Researcher: The target is a transglycosylase SLT domain-containing protein from unclassified Betaproteobacteria.

Target sequence: MHERPTMPTLMHANLAHWTIAAVGAALIAGSGEALAPADSDVALSCLPAGPPAAAPPENAAPLEPAQRILVEHLSRRFTIAAEATERMVQAAHRAAREVGLDPLLVLAVISIESRFNPIAESAMGAKGLMQIIPKYHRAKLDALGGEDSVLDPESNIMVGTRILQEYVHRTGTLEAGLQFYNGAFWDGSAQYAQKVLAERDRLEQVLRARGPI

Starting minibinder: MSLEKLFRYSLDGEEHDELVDVFVLLRGYFKEHGIEDGEEAMEEAAKTNPLIKKHAELFEEFKEEVKKAQ

A model of the two together, with the target as the first chain:
């Protein structure tokens, strides 16, 4: 029997069709599987009790009007405490500014990956708000305090945003960078990217409907 | 779970980063040469790209290991 690699047969026969099966599995695993439910029961049980009478961090900037609208929308939609949502929205804006990405894009990825559950975990070890797989990104995590930082909302968002920017840079486009972020490297239909970009557009519409003119 | 996803999760960080490079190269190859037949582009790239060939062989070995475990 010939010893020829069948990679040309499996991966080569039809990269777009092959990715349909892989994308479906990756999307399910990365989009908040049952291991990280975002339903109201878990969210209510896991809502951070706001720090009792604790002052907000001294370094927190005041919410911009657009950020306040986003906090209200996301807090209601995903049943997350307003103060926790505020921290996540601010962290997404800081991370996006640092790497030159759209903060609504970062929020859209969080929505699709974890539904704003900071302790979301997939069966395959993707963790936190942006569903980072720590063994793939250890250098970035070590720069921010190590692998355990993936469950810290601000650290997870910063690292996940840097990973996304890296993939956008390596692939040359936002669409391909999003596909690579999800691990759907060969999905020619770009299903993951389309979901994220549709969510970004939804957030823009929320801002237009209620934001200052 | 698909066999491709299991294979990907079996990789360590360096192996995973190499797999990312493989798909960047393949995507660039399709776009640059106007090839829409992924099978043709993969076959041609594997002839001259040892990284692509290496990962094809690793995936075949992984498939055989999965068969043995069943």
């Amino acid at each position: 029997m010939h010893e020829r690699p069948t990679m040309p047969t499996l991966m080569h026969a039809n990269l777009a069709h092959w990715t349909i099966a892989a994308v479906g599995a990756a999307l399910i695993a990365g989009s908040g599987e049952a291991l990280a439910p975002a339903d109201s029961d878990v969210a209510l049980s896991c809502l951070p009790a706001g720090p009792p009478a604790a002052a907000p961090p001294e370094n927190a900037a005041p919410l911009e009007p657009a950020q306040r609208i986003l906090v209200e929308h996301l807090s209601r939609r995903f049943t997350i405490a307003a103060e926790a949502t505020e921290r996540m929205v601010q962290a997404a804006h800081r991370a996006a500014r640092e790497v030159g990405l759209d903060p609504l894009l970062v929020l859209a990825v969080i929505s699709i990956e974890s539904r704003f559950n900071p302790i979301a975990e997939s069966a395959m070890g993707a963790k936190g708000l942006m569903q980072i797989i720590p063994k793939y990104h250890r250098a970035k995590l070590d720069a921010l305090g190590g692998e355990d930082s993936v469950l810290d909302p601000e650290s997870n968002i910063m690292v996940g945003t840097r990973i996304l920017q890296e993939y956008v840079h390596r692939t040359g486009t936002l669409e391909a960078g999003l596909q690579f972020y999800n691990g759907a490297f060969w999905d020619g239909s770009a299903q993951y990217a389309q979901k994220v970009l549709a969510e970004r557009d939804r957030l823009e519409q929320v801002l237009r409907a209620r934001g200052p003119i | 779970m698909s066999l491709e996803k299991l294979f990907r999760y079996s990789l360590d960080g360096e192996e995973h980063d190499e797999l990312v490079d493989v798909f960047v190269l393949l995507r660039g190859y399709f776009k640059e040469h106007g090839i829409e037949d992924g099978e043709e582009a993969m076959e041609e790239a594997a002839k001259t790209n040892p990284l692509i060939k290496k990962h094809a062989e690793l995936f075949e070995e992984f498939k055989e290991e999965v068969k043995k475990a069943q």

Modeller: All structures are predicted, and every outcome is computed from their interfaces rather than measured.

Researcher: How does the first round, F23Y+G38P, fare?

Modeller: It is strongly favored by the calculation and becomes the incumbent, the design to build on. As the pose shifts, binder Tyr23 keeps target Phe180 and Phe185, adds Thr171 and Ala176, and leaves Trp186, which binder Pro38 now meets. Broader coverage may help, but neither replacement is tested alone.

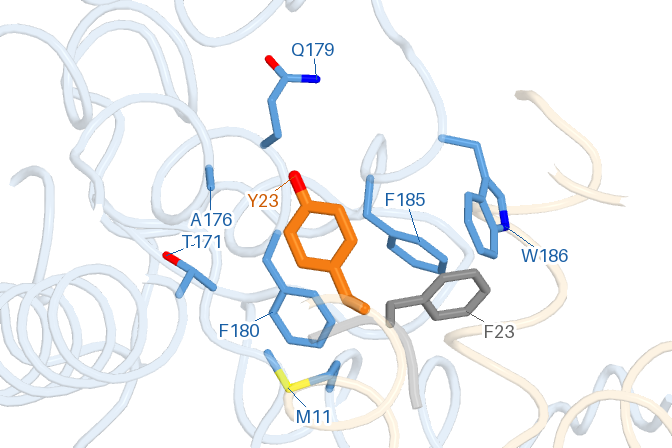
F23Y, old side chain gray and new orange, with target Thr171, Ala176, Phe180 and Phe185 in blue. In every panel, a dashed line is a polar contact in that particular model; the text counts only contacts that most of the models share.

Researcher: What about D17R+L26Y+E65K?

Modeller: The calculation strongly disfavors it, and no reliable pose emerges. In the incumbent, binder Asp17 forms a salt bridge with target Arg170, and binder Leu26 rests on target Trp186. Charge reversal and crowding could spoil these, respectively.

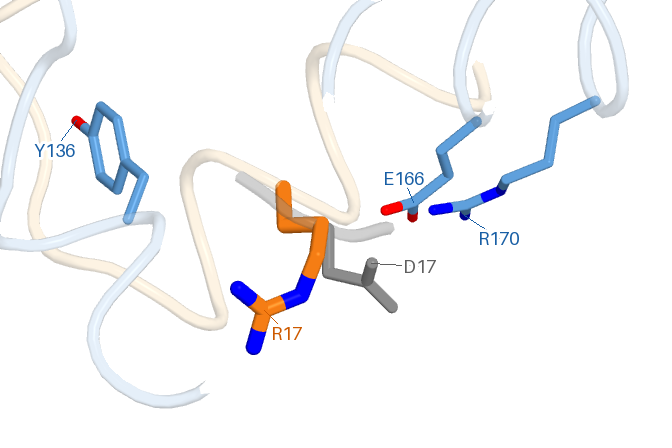
D17R overlaid on the incumbent's pose, near target Glu166 and Arg170.

Researcher: And E4L+D17S+F30M+M42L?

Modeller: This is heavily disfavored, with its placement uncertain. Binder Glu4, Phe30 and Met42 all touch target Trp186 in the incumbent, so the set may disturb that packing while removing the binder's Asp17 salt bridge.

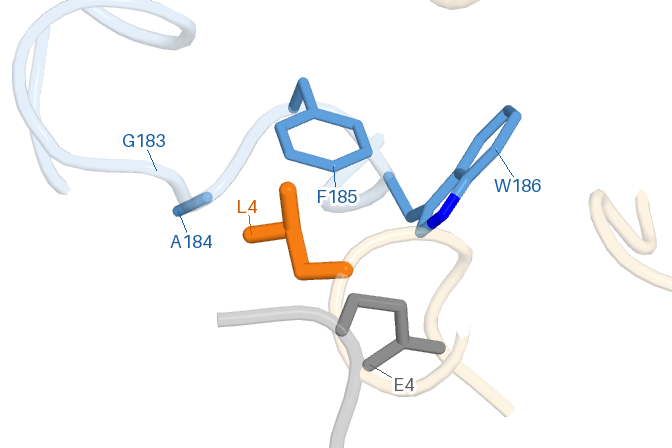
E4L overlaid on the incumbent's pose, near target Phe185 and Trp186.

Researcher: What does R8Y+H16F+V20L do?

Modeller: The calculation favors it, making it the incumbent. Binder Tyr8 retains the arginine's hydrogen bonds and adds packing against target Phe180. Binder Phe16 reaches beyond target Tyr136 to Tyr167 and Phe180, while binder Leu20 keeps the valine's partners. Together they may cover this aromatic patch well enough to offset losing the binder's Asp17 salt bridge in the shifted pose.

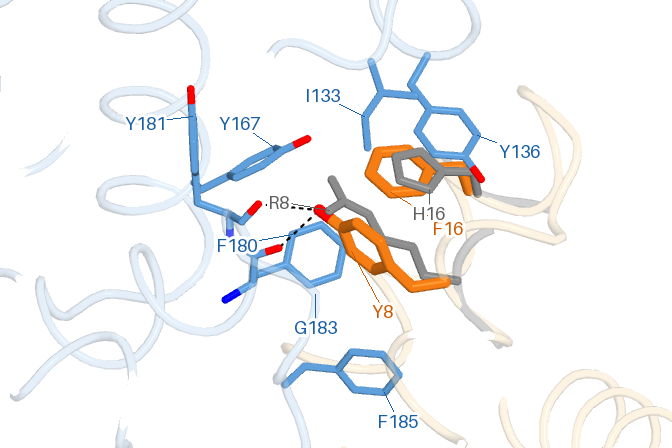
R8Y+H16F with target Tyr136, Tyr167 and Phe180, the old binder superposed on the new pose.

Researcher: How about L20W+F59V?

Modeller: It is sharply disfavored and cannot be placed confidently. The incumbent's Leu20 sits among target Tyr167, Arg170 and Phe180, where tryptophan may be too bulky. Shrinking binder Phe59 could also cost its contact with target Trp186.

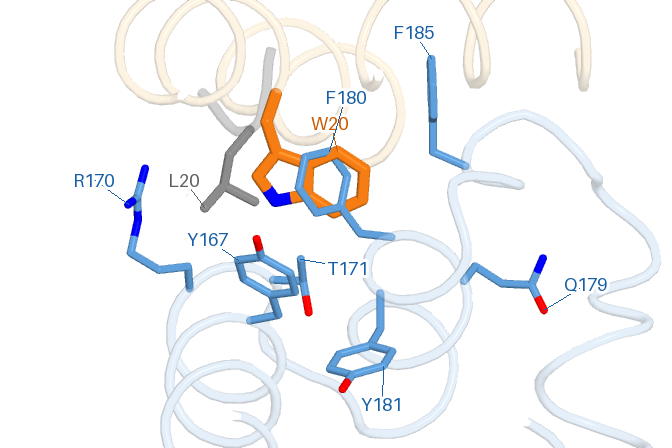
L20W overlaid on the incumbent's pose, among target Tyr167, Arg170 and Phe180.

Researcher: And E4I+Y8H+L20I+V24N?

Modeller: The calculation disfavors this by a wide margin, giving no dependable pose. Histidine may not reproduce binder Tyr8's hydrogen bonds to the target backbone at Phe180 and Tyr181, but the other replacements also alter contacting residues, so the cause is unresolved.

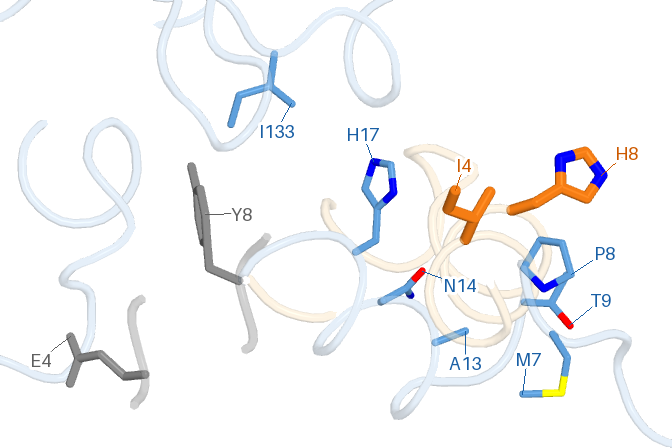
Y8H+E4I overlaid on the incumbent's pose, with target Met7, Asn14, His17 and Ile133.

Researcher: What comes of Y9M+S10V+F16W+V66M?

Modeller: It is strongly disfavored. Binder Met9 lacks the tyrosine's packing on target Trp18 and Ile133 and its backbone hydrogen bond to target Tyr136. Binder Trp16 gains a hydrogen bond to target Tyr167, but the pose shifts and the binder's first helix sheds further contacts, which may matter more.

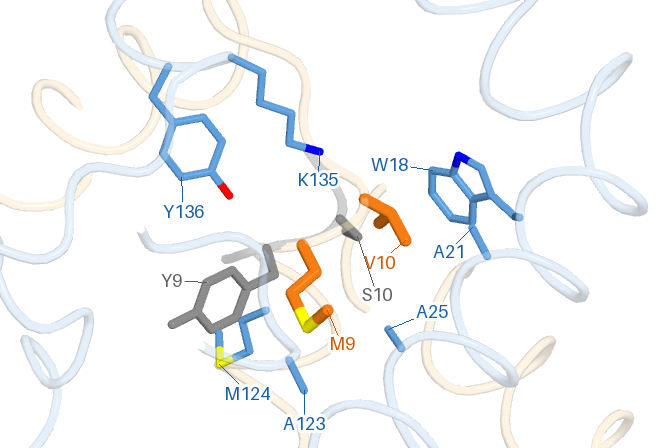
Y9M+S10V with target Trp18, Met124 and Tyr136, the old binder superposed on the new pose.

Researcher: What about F16I+L20K+Y23F?

Modeller: The calculation heavily disfavors it and leaves the pose unresolved. Binder Lys20 would bring positive charge near target Arg170, and binder Phe23 lacks the hydroxyl that bonds to target Ala176's backbone. Losing the ring at binder position 16 could contribute too.

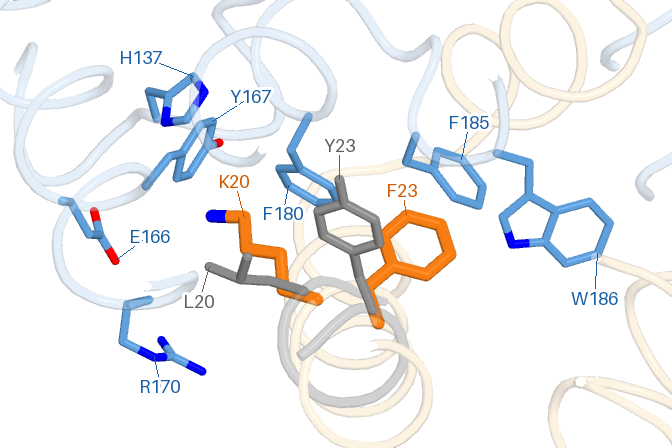
Y23F+L20K overlaid on the incumbent's pose, with target Tyr167, Arg170 and Phe180.

Researcher: How does K5S+Y8Q+F16H compare?

Modeller: It is disfavored, though less severely. Binder Gln8 keeps the backbone hydrogen bond to target Tyr136 but loses the tyrosine's other bonds and its packing on target Phe180, Gly183 and Phe185. A new hydrogen bond from binder Ser5 to target Gly183 apparently cannot compensate.

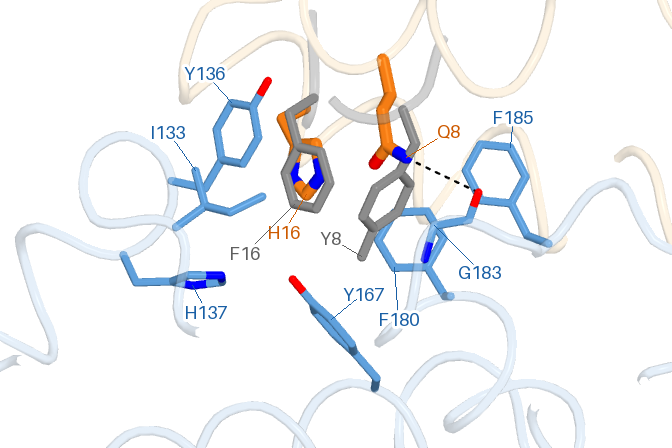
Y8Q+F16H beside target Tyr136, Phe180, Gly183 and Phe185.

Researcher: And L6W+F16W+E65L?

Modeller: This round is strongly disfavored by the calculation. The binder adopts a different pose, and its position 6 loses target Trp18. Binder Trp16 hydrogen-bonds to target Tyr167 and reaches Phe185, yet both variants carrying it fare poorly, perhaps because its bulk displaces the binder.

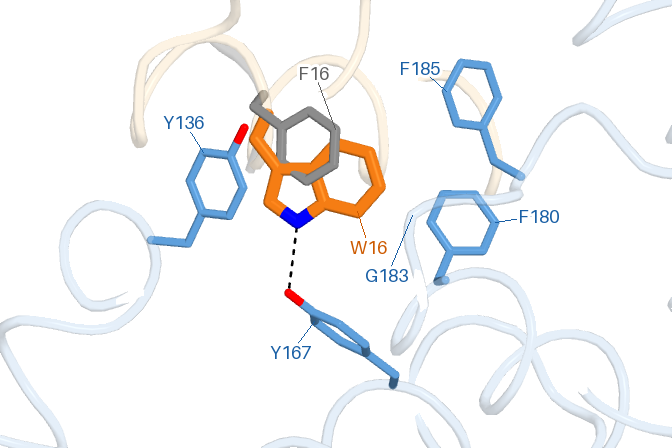
F16W with target Tyr136, Tyr167 and Phe185, the old binder superposed on the new pose.

Researcher: What happens with E4M+L19F+R27H?

Modeller: The calculation sharply disfavors it. Binder Phe19 adds target Trp186 to the leucine's partners, but binder Tyr8 loses its packing on target Phe180 and its bonds to the Phe180 and Tyr181 backbone. The larger ring may gain its contact at that tyrosine's expense.

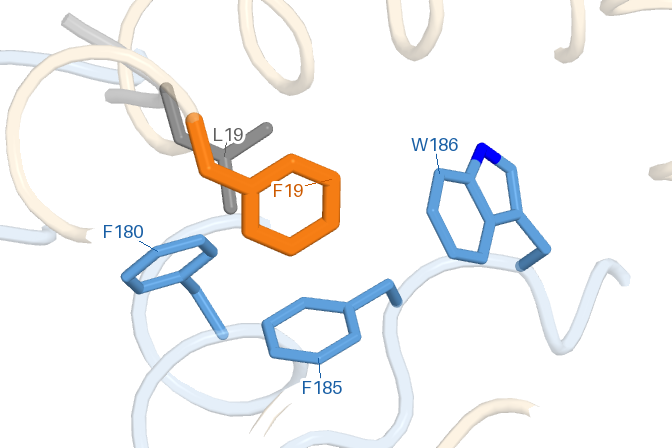
L19F beside target Phe180, Phe185 and Trp186.

Researcher: And D12L+F62Q?

Modeller: It is heavily disfavored, without a trustworthy pose. The incumbent's Asp12 only grazes target Tyr136, whereas its Phe62 lies against target Met11 and Leu15. Polar glutamine probably suits those greasy side chains poorly, though replacing the aspartate might also disturb the binder's loop.

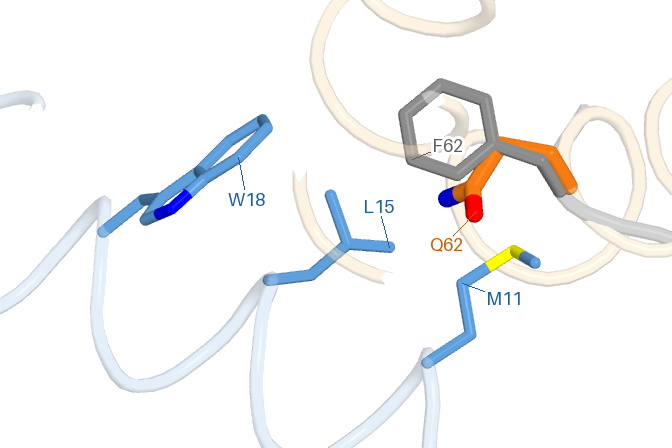
F62Q overlaid on the incumbent's pose, near target Met11, Leu15 and Trp18.

Researcher: How does E4M+L20V+Y23M+E65W fare?

Modeller: It is disfavored by a large margin. Binder Trp65 gains packing on target Met11, Leu15, Trp18 and Thr19. However, binder Met23 gives up target Thr171 and Ala176, and binder Tyr8 loses target Phe180, suggesting that contacts elsewhere cannot replace these.

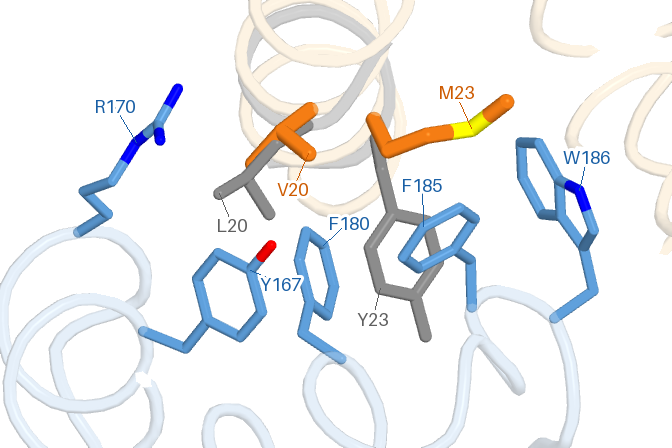
Y23M+L20V with target Tyr167, Phe180 and Trp186, the old binder superposed on the new pose.

Researcher: What about E4M+K5N+F16H?

Modeller: The calculation rates it about level, so the incumbent stays. Binder His16 hydrogen-bonds to target Tyr167 and binder Tyr9 to target Asn182, while binder Tyr8 loses its bond to target Tyr181 and binder Met4 misses target Phe185. Gains and losses may cancel.

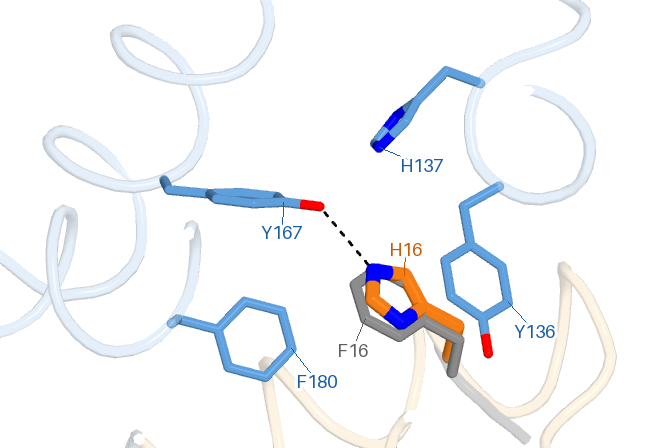
F16H beside target Tyr136, Tyr167 and Phe180.

Researcher: And K5N+F16H+V24A+F30M?

Modeller: This is favored by the calculation and becomes the incumbent. Binder Asn5 hydrogen-bonds to target Gly183's backbone, where lysine only packed, and binder His16 keeps target Tyr136 and Phe180. Binder Ala24 eases away from target Arg170, which regains its salt bridge with binder Asp17. The previous round shares K5N+F16H, so the difference presumably involves V24A, F30M or keeping binder Glu4. Binder position 30 has no steady contact before or after, so contacts cannot explain any role there.

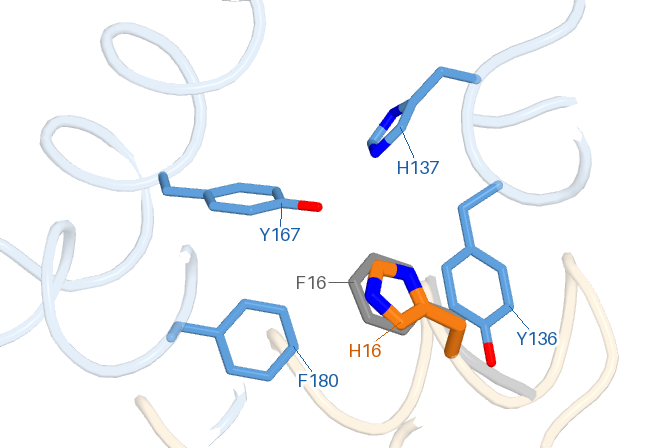
F16H with target Tyr136, Tyr167 and Phe180, the old binder superposed on the new pose.

Researcher: Which design is best overall?

Modeller: That incumbent, which the calculation strongly favors over the start, with a confidently predicted interface. It carries K5N+R8Y+V20L+F23Y+V24A+F30M+G38P, with binder position 16 back to histidine.

Final sequence: MSLENLFYYSLDGEEHDELLDVYALLRGYMKEHGIEDPEEAMEEAAKTNPLIKKHAELFEEFKEEVKKAQ

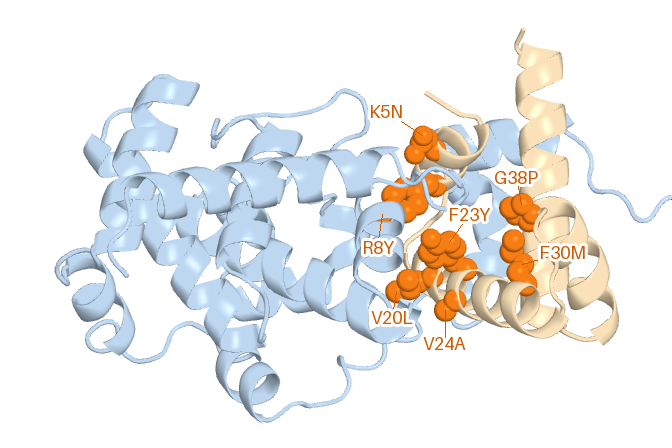
The final complex, target pale blue and binder pale orange, with side chains differing from the start as orange spheres.

Researcher: What does this target want from a binder?

Modeller: The predictions favor covering target Tyr136, Tyr167, Phe180, Phe185 and Trp186 while hydrogen-bonding to nearby backbone. On the binder, that suggests tyrosines at 8, 9 and 23, leucines at 19 and 20, and histidine or phenylalanine at 16. Binder Asn5 supplies another hydrogen bond, binder Asp17 and Asp21 pair with target Arg170, and binder Leu26, Pro38 and Met42 give target Trp186 nonpolar neighbors.

The predictions disfavor variants with tryptophan at binder position 16 or 20, phenylalanine at 19, positive charge at 17 or 20, glutamine at 62, or any of those tyrosines removed. Because the replacements come in groups, each single-position preference remains an inference.